# Reading a dirigent protein surface, one variant at a time

A tryptophan sits in a loop at the edge of this binding site, a broad aromatic surface among mostly small and polar neighbors. A phenylalanine in a second loop and another on a nearby strand add to the greasy character, while a lone aspartate supplies negative charge. A binder has to satisfy all of it at once.

The target is a dirigent protein from *Oryza*, the rice genus; the sequence shown may be one domain of it. Dirigent proteins are plant proteins best known for steering the stereochemistry of coupling reactions. The binder is a nanobody. Every structure and every verdict on binding here is computed; nothing has been measured at the bench.

Target sequence: MAYYAIAPLMCVLPLIQNELCMHLFLHQAWGGPTKNQYAVVIPPDSPNGFGGTAANDWVITDGLDASRSNTVGRGQGFTINNSLSKFSFYTSFNLVFENGRFNGSTLQITGVLPQSANGEWSITGGTGELALARGIAKFKAVQMSSLSNVYELTLHAYYSPMDSCGNPVATCGESWKVGTTQDGITV

Starting binder sequence: QVQLQQSGGGLVQAGGSLRLSCAASGRTFSSYVMGWFRQAPGKEREFVGGIDLQFDQKTYADSVRGRFTISRDDAKATVYLQMNSLKPEDTAVYYCATPRLPSDIPDPSSYDIWGQGTQVTVSS

In silico complex, binder last:
């Protein structure tokens, strides 16, 4: 008989996490000269527009007035009408940082685009310096028109620090290797 | 605050057509949804059709599907209801509306800002 001994991994969680707090403005335009959201599937007559799909390349700035603000990045992704019973949308996009400290890093942001002036999206990941990011992006509509909308965004996330080799510091599971045989039967 | 001004309507014979207009005014929309509703005498207000201006997504009640079409003119901040092949049972006061918060488009209780109403009478 062999039984598998699981050596205690040093998955000790000294949870040293960097914290991201940002206040940004997302500029969405589905018409006019700054249009950055395009309907790419337009069902002519489906329940509540089910299946309607748009591609987005939203501008994200550090101030409400885009002409007086710096572009921080872009929200690049899609939005799909995904409910048969009501107008309801799912959005998924990368916040691609194009300026500042996180230039070249991304956050993965997704969730319900509700039929309300405010809500929350999940930050489900990140890349570059923002690797392993997890958090919330709260949004509030602060300017709406027939052609455009501006959301105030409040980002709050945690992400792993990098080690000296440029790898994210693991909180657990980093050491998958083992001091034991793989299946106890073979060696 | 948004105000909605309706125009169009009137008397038409069965099989005819009318176009209703709903022009938004004020500083900003409260939302990007516009709904059309109608109310016949002694009946509750019923959904006719709606549009999400953000995604150009439209939906219609079964009773008007294929006969009515919603369109928009963004330069005039106006939404239209083109009504073709009209029937006597389409006789009603027609309202455009927009919600303060976008919500269930067919549900009239979701709408806060209403136009003044436009009479449509279809004679046999």
């Amino acid at each position: 008989m062999a039984y598998y001994a699981i050596a205690p991994l040093m998955c000790v969680l000294p949870l040293i996490q960097n914290e991201l707090c940002m206040h940004l403005f997302l500029h969405q335009a589905w018409g006019g000269p700054t249009k950055n959201q395009y309907a790419v599937v337009i069902p002519p007559d489906s329940p509540n527009g089910f299946g309607g799909t748009a591609a987005n390349d939203w501008v994200i700035t550090d101030g409400l007035d885009a002409s007086r603000s710096n572009t921080v990045g872009r929200g690049q992704g899609f939005t799909i009408n995904n409910s048969l019973s009501k107008f309801s949308f799912y959005t998924s996009f990368n916040l691609v940082f194009e300026n500042g400290r996180f230039n070249g890093s991304t956050l993965q942001i997704t969730g319900v685009l509700p039929q309300s002036a405010n809500g929350e999206w999940s930050i489900t990941g990140g890349t570059g310096e923002l690797a392993l990011a997890r958090g919330i992006a709260k949004f509030k509509a602060v300017q709406m028109s027939s052609l455009s909308n501006v959301y105030e965004l409040t980002l709050h996330a945690y992400y792993s620090p990098m080690d000296s080799c440029g790898n994210p510091v693991a909180t657990c599971g980093e050491s998958w290797k083992v001091g034991t045989t793989q299946d106890g039967i073979t060696v | 605050q948004v105000q909605l001004q309706q125009s169009g309507g009137g008397l038409v014979q069965a099989g005819g057509s009318l176009r209703l207009s709903c022009a938004a005014s004020g500083r900003t929309f409260s939302s990007y949804v516009m709904g059309w509703f109608r109310q016949a005498p002694g009946k509750e207000r019923e959904f006719v059709g709606g549009i999400d201006l953000q995604f150009d997504q439209k939906t219609y009640a079964d009773s008007v599907r294929g006969r009515f079409t919603i369109s928009r003119d963004d330069a005039k901040a106006t939404v239209y209801l083109q009504m073709n092949s009209l029937k006597p049972e389409d006789t009603a006061v027609y309202y455009c509306a927009t919600p303060r918060l976008p919500s269930d488009i067919p549900d009239p209780s979701s709408y806060d800002i209403w136009g003044q109403g436009t009479q449509v009478t279809v004679s046999s």

Numbers simply count along each chain, so they are not standard antibody numbering. The tryptophan is Trp30, the phenylalanines are Phe87 and Phe89, and the aspartate is Asp45. In the starting model, the binder's Tyr32 and Gln54 lie against Trp30, Asp52 and Ile105 meet Phe87, Phe55 reaches Phe89, and Arg65 forms a salt bridge with Asp45. Each variant below is compared with the working design, the best one so far.

## F29S and Q54A

Entry: F29S with Q54A, binder against the target, a predicted regression from the working design. In the first CDR loop, Phe29 rests on the target's Ser145 and Ser146; Ser29 only grazes Met144. In the second loop, Ala54 still touches Trp30, as Gln54 did. The lost aromatic bulk at 29 may contribute, but the pair can't be separated. The start remains the working design.

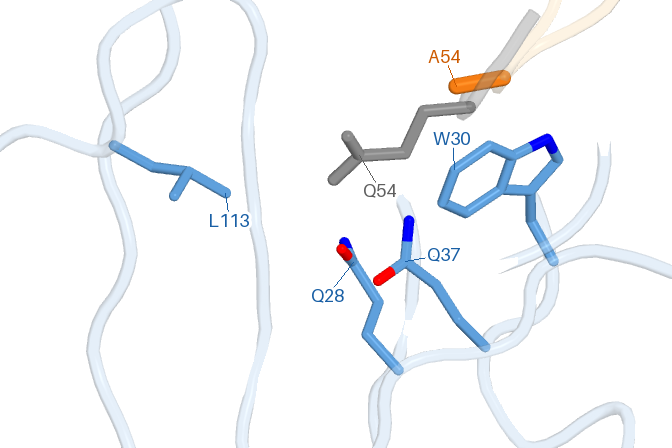
Q54A in close-up, with the old side chain gray, the new one orange, and the target's Gln28, Trp30, Gln37 and Leu113 blue. In every panel, a dashed line is a polar contact in that particular model; the discussion ignores those that don't recur across predictions.

## S30I and D52T

Modeling suggests that, upon S30I and D52T, the binder gains affinity for the target. Neither site changes much: residue 30 makes only slight contact with Met144 before and with Met144 and Gln115 after, while residue 52 stays against Phe87. The clearer gains are elsewhere. Tyr32 now meets Phe87, and Gln54 hydrogen-bonds to the target's Gln28 and Gln37, which may help explain the prediction. Both mutations carry forward.

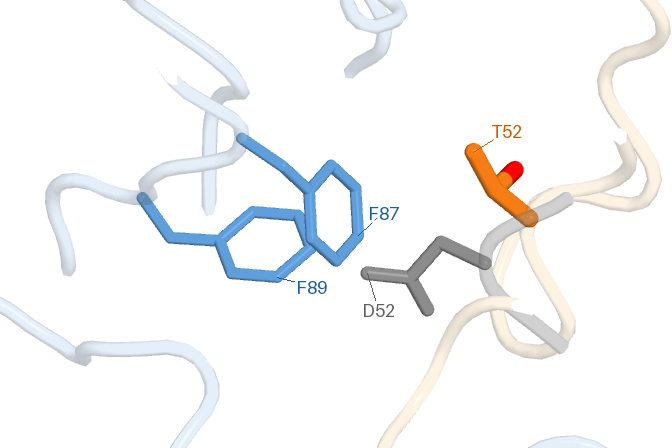
D52T in close-up, beside the target's Phe87 and Phe89.

## F29L and L53G

Should F29L and L53G be made, recognition of the target is predicted to deteriorate. Phe29 shares a backbone hydrogen bond with Met144 and covers Met144, Ser145 and Ser146; Leu29 just brushes Ser145. Leu53's backbone hydrogen-bonds to Trp30, a link absent with Gly53. Tyr32 also leaves Met144. Losing contact at both sites is a plausible reason, with the blame unassigned. The working design stays put.

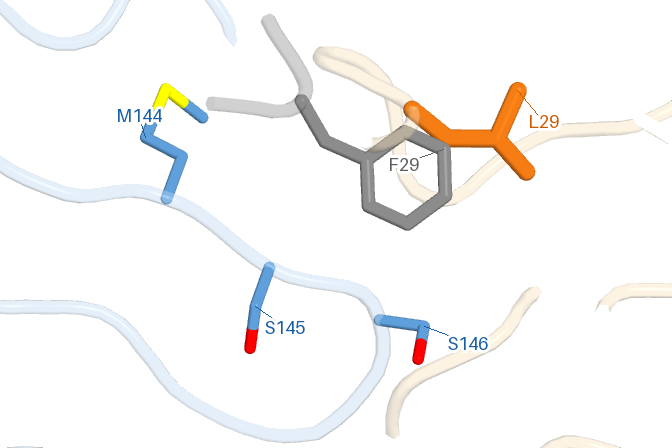
F29L in close-up, beside the target's Met144, Ser145 and Ser146.

## T59V and S103P

So here's the deal with the T59V and S103P variant: it is predicted to bind the target about the same. Thr59 lightly touches Asp45 and Ser46, and Val59 has no steady contact. In the third CDR loop, Ser103 hydrogen-bonds to Gln115 and pairs backbone to backbone with Phe87. Pro103 keeps the backbone pairing and swaps the other bond for contact with Phe87 and Gln115. That nonpolar contact may offset the lost bond. Neither mutation is carried forward.

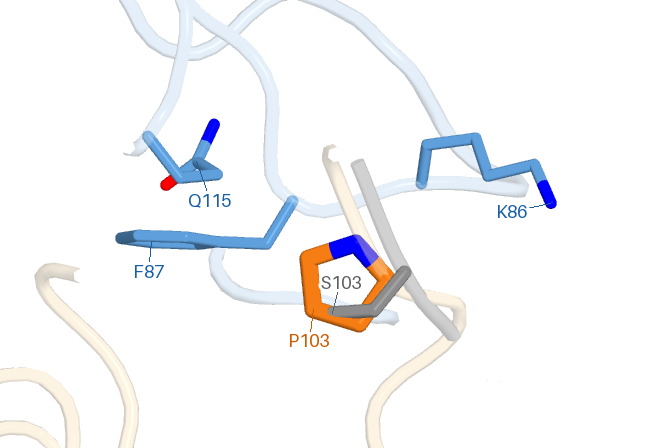
S103P in close-up, beside the target's Lys86, Phe87 and Gln115.

## L53R and Q54L

Computed for L53R with Q54L: much weaker binding to the target. Arg53 looks productive on its own, lying against Trp30 and Ser146 and hydrogen-bonding to the backbones of Ser145 and Ser146. Leu54 keeps Trp30 and adds Phe89, but gives up the bonds to Gln28 and Gln37. Meanwhile Phe29 leaves both serines and Tyr32 leaves Trp30. Perhaps the bulky, charged arginine gains its contacts at the expense of those aromatics. The working design is unchanged.

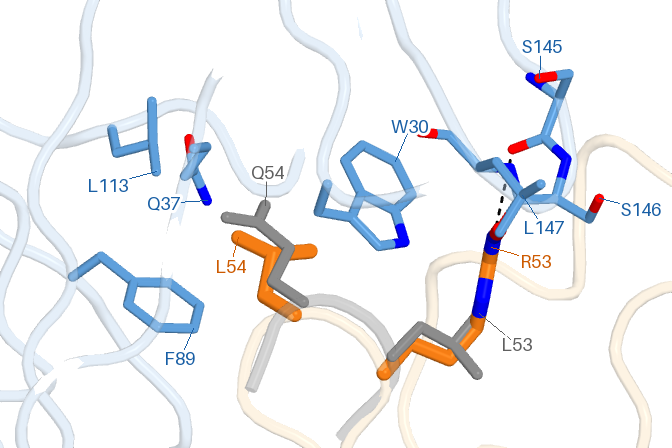
L53R and Q54L in close-up, beside the target's Trp30, Gln37, Phe89, Leu113, Ser145, Ser146 and Leu147.

## Q54D and S103E

Q54D with S103E seems to diminish affinity sharply, according to the prediction. Asp54 still touches Trp30 but loses the bonds to Gln28 and Gln37. Glu103 keeps its backbone pairing with Phe87 and loses the bond to Gln115. The whole binder also shifts, with Phe29 leaving Ser145 and Tyr32 leaving Met144. Two added negative charges, with no positive partner in the contacts, may be part of the cost. Neither mutation is kept.

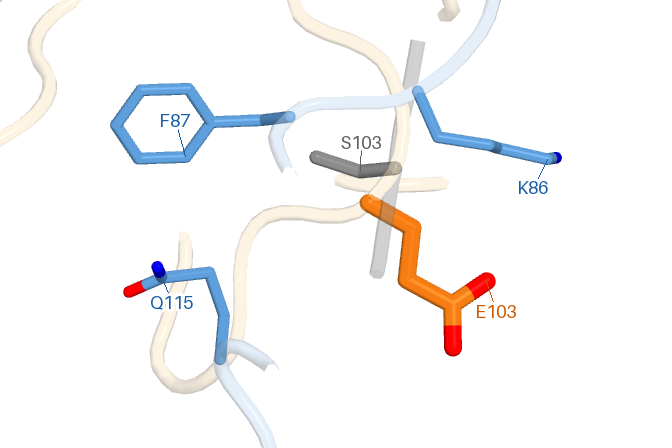
S103E in close-up, beside the target's Lys86, Phe87 and Gln115.

## F55P and S103D

Entry: F55P with S103D, binder against the target, a large predicted regression from the working design. Phe55 nestles against Gly52, Thr53, Ala54 and Phe89 on the target's strands. The model can't place the variant reliably, so there are no new contacts to compare. Proline has no aromatic ring to cover that patch, a likely though unproven factor, since S103D changes too. The working design carries on as before.

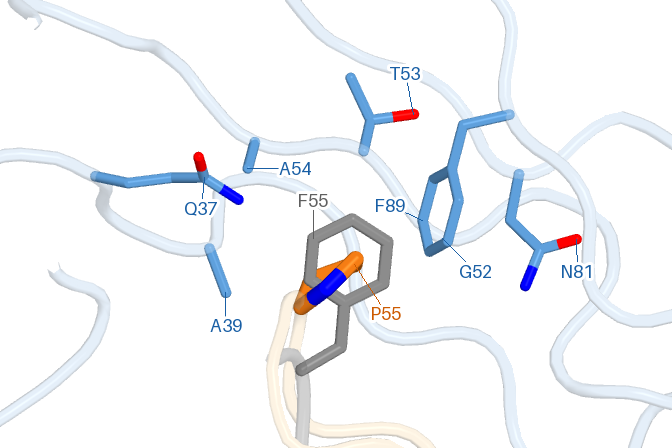
F55P in close-up, beside the target's Gln37, Ala39, Gly52, Thr53, Ala54, Asn81 and Phe89.

## P99E and S103D

Modeling suggests that, upon P99E and S103D, the binder loses affinity for the target. Residue 99 has no steady contact in either form. Asp103 keeps its pairing with Phe87, but its link to Gln115 now comes from its backbone instead of its side chain. Lys58 gains a backbone pairing with Ser46, while Phe29 leaves Ser145 and Tyr32 leaves Phe87. The added negative charge may be unwelcome here, though the two mutations aren't separated. Both are dropped.

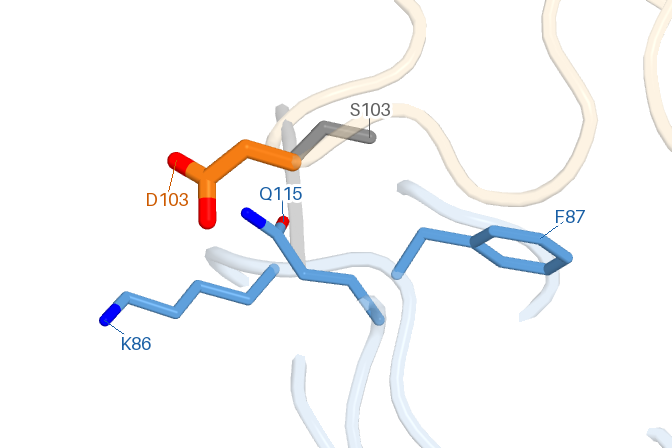
S103D in close-up, beside the target's Lys86, Phe87 and Gln115.

## F29L and P102R

Should F29L and P102R be made, recognition of the target is predicted to continue essentially unaltered. Leu29 loses the backbone pairing with Met144 and most of Phe29's contact. Pro102 skims several residues from Lys86 to Ser116, whereas Arg102 hydrogen-bonds to Ser88. Tyr32 loses a bond to Asn149, and Gln54 loses one to Gln28. The polar arginine's new bond may balance some of these losses. The working design keeps Phe29 and Pro102.

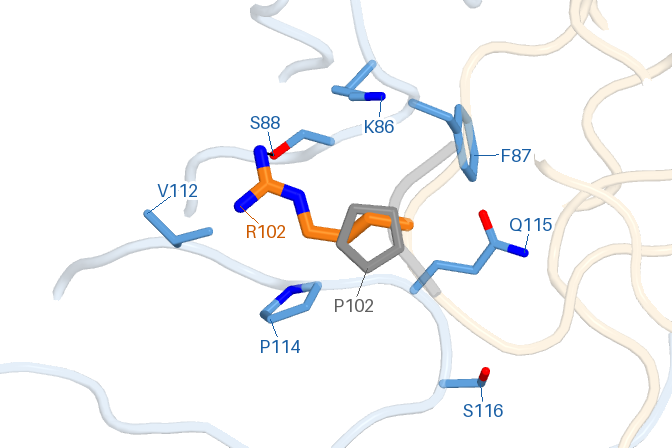
P102R in close-up, beside the target's Lys86, Phe87, Ser88, Val112, Pro114, Gln115 and Ser116.

## I30E and Q57V

So here's the deal with the I30E and Q57V variant: it is predicted to bind the target better. Glu30, like Ile30, makes only slight contact with Met144. Gln57 touches Ile42 and Gly49 and hydrogen-bonds to Pro43's backbone; Val57 trades that bond for direct contact with Pro43 while keeping the other two. A compact nonpolar side chain suits Ile42 and Pro43, which may help. Lys58 also pairs with Ser46, and Tyr60 reaches Asp45. Both mutations join the working design.

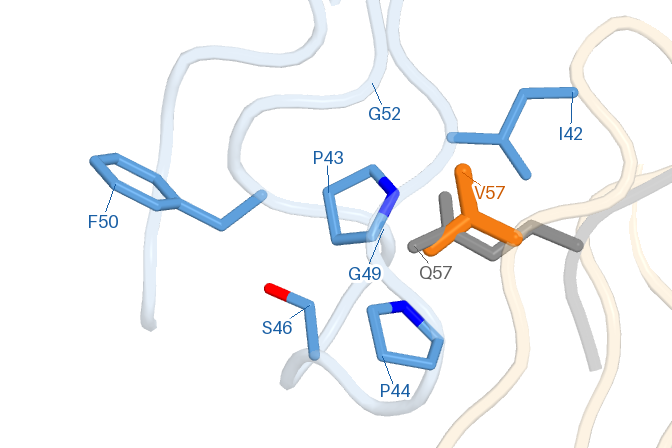
Q57V in close-up, beside the target's Ile42, Pro43, Pro44, Ser46, Gly49, Phe50 and Gly52.

## Q54A and P108L

Computed for Q54A with P108L: much weaker binding to the target. Gln54 begins with hydrogen bonds to Gln28 and Gln37 and contact with Trp30; Pro108 has no steady contact at all. The variant's placement is too uncertain to read, so the contacts can't explain the size of the predicted loss or say which mutation matters. The working design holds.

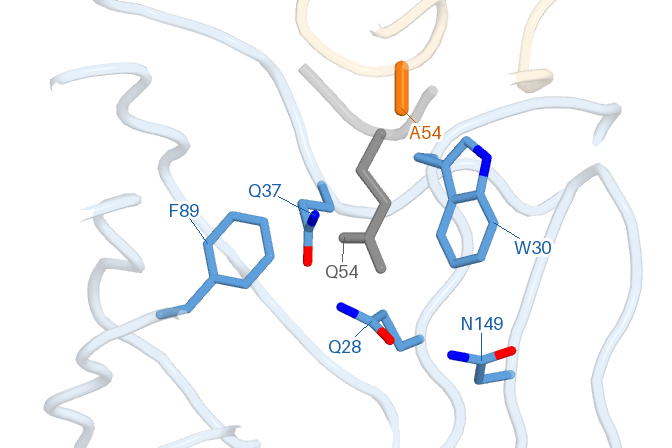
Q54A in close-up, beside the target's Gln28, Trp30, Gln37, Phe89 and Asn149.

## Q54E and K58L

Q54E with K58L seems to diminish affinity, as modelled. Yet the listed contacts at both sites survive: Glu54 still bonds to Gln28 and Gln37 and touches Trp30, and residue 58 still pairs through its backbone with Ser46. The contacts therefore don't explain the result. The pair does add a negative charge and remove a positive one, which may matter. Neither mutation is adopted.

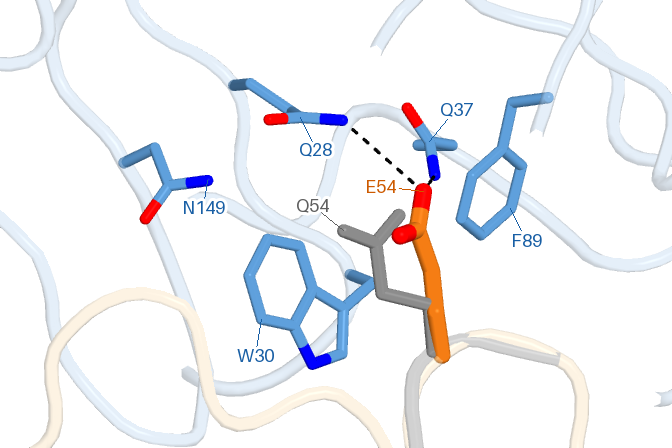
Q54E in close-up, beside the target's Gln28, Trp30, Gln37, Phe89 and Asn149.

## T52D and Q54A

Entry: T52D with Q54A, binder against the target, a predicted improvement on the working design. Asp52, the starting residue restored, still meets Phe87. Ala54 retains Trp30 but gives up the bonds to Gln28 and Gln37. Elsewhere, Thr28 reaches Leu147, and Phe29's backbone forms hydrogen bonds with Ser146. Those new bonds may repay the lost ones, though neither mutation can claim the gain alone. Both carry forward.

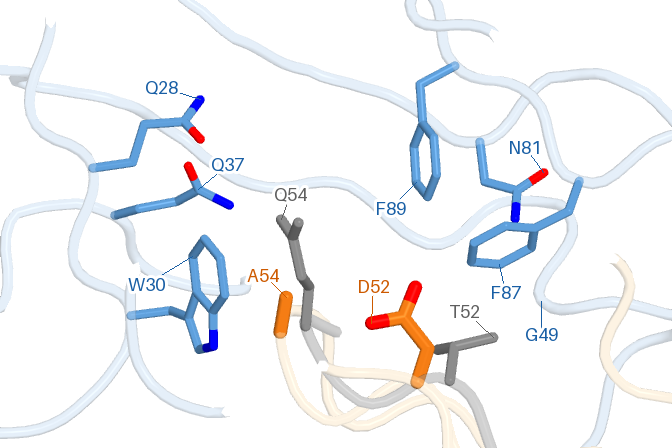
T52D and Q54A in close-up, beside the target's Gln28, Trp30, Gln37, Gly49, Asn81, Phe87 and Phe89.

## D104S and I105V

Modeling suggests that, upon D104S and I105V, the binder loses a great deal of affinity for the target. Asp104's side chain hydrogen-bonds to Asn48, Gln115 and Phe87's backbone; Ser104 merely grazes Lys86. Val105 keeps Phe87 but loses Ile105's contact and backbone bond with Asn48. The binder shifts, and Phe29's bonds to Ser146 vanish. Serine, shorter and uncharged, may be a poor stand-in for aspartate here. Both original residues stay.

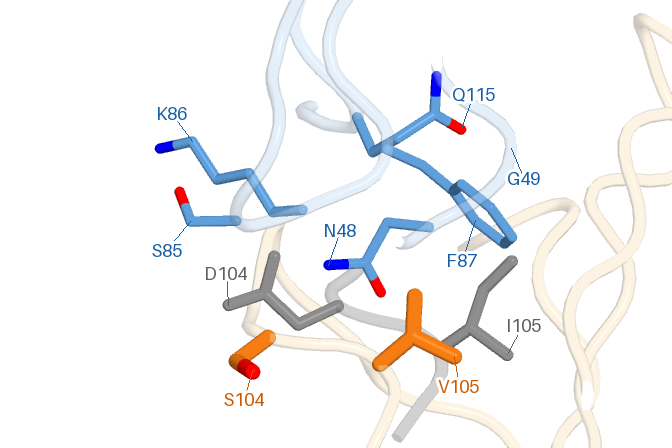
D104S and I105V in close-up, beside the target's Asn48, Gly49, Ser85, Lys86, Phe87 and Gln115.

## A54Q and V57F

Should A54Q and V57F be made, recognition of the target is predicted to deteriorate badly. Gln54 gains plenty: bonds to Gln28 and Tyr151, and a backbone bond to Gln37, while still touching Trp30. But Phe57 abandons Ile42, Pro43 and Gly49 for Gly52, Thr53, Asn81 and Phe89. The binder shifts, and Phe29 loses its bonds to Ser146. Phenylalanine may simply be too large for valine's spot. The working design keeps Ala54 and Val57.

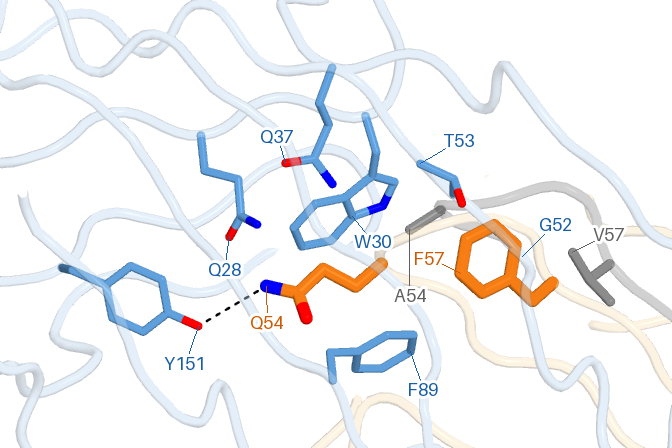
A54Q and V57F in close-up, beside the target's Gln28, Trp30, Gln37, Gly52, Thr53, Phe89 and Tyr151.

## The final design

The best design overall is the one carrying T52D and Q54A. It differs from the start by S30E, Q54A and Q57V, and is predicted to bind far better.

Final binder sequence: QVQLQQSGGGLVQAGGSLRLSCAASGRTFESYVMGWFRQAPGKEREFVGGIDLAFDVKTYADSVRGRFTISRDDAKATVYLQMNSLKPEDTAVYYCATPRLPSDIPDPSSYDIWGQGTQVTVSS

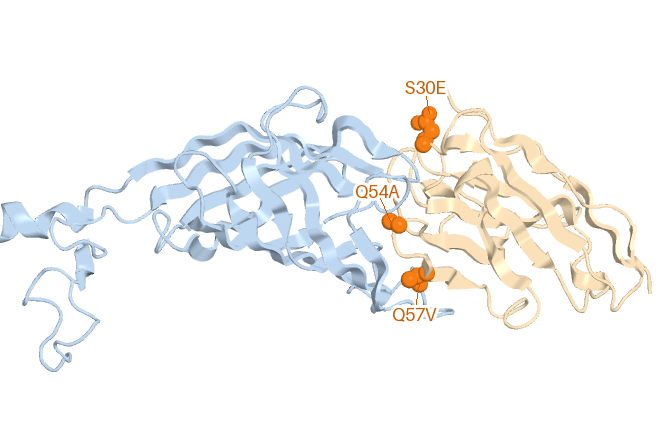
The whole final complex, with the target pale blue, the binder pale orange, and the side chains that differ from the start as orange spheres.

## What this target wants from a binder

The predictions favor an aromatic at 55, where Phe55 covers the strand patch around Phe89. They favor Asp104 with Ile105: the acid reaches Asn48, Gln115 and Phe87's backbone, while the nonpolar side chain meets Phe87. Both lessons come from paired mutations, so they remain provisional. Arg65, never varied, offers a charge match for Asp45.

At 57, a compact nonpolar valine looks better suited to Ile42 and Pro43 than glutamine or phenylalanine. Position 54 depends more on context. Alanine beside Trp30 belongs to the best design, yet appears in two weaker predictions with other partners. Acids there fare poorly in both pairings tried, and extra hydrogen bonds from glutamine don't guarantee a gain.

Position 103 seems to favor a small, uncharged residue: serine serves, proline is tolerated, and acids coincide with losses. At 29, phenylalanine is the safer choice, though leucine holds even in one pairing. Leu53 is best left alone on present evidence, while 52 accepts aspartate or threonine. Above all, the predictions favor preserving the whole arrangement: a new contact is worth little if it pulls Phe29 or Tyr32 away from theirs.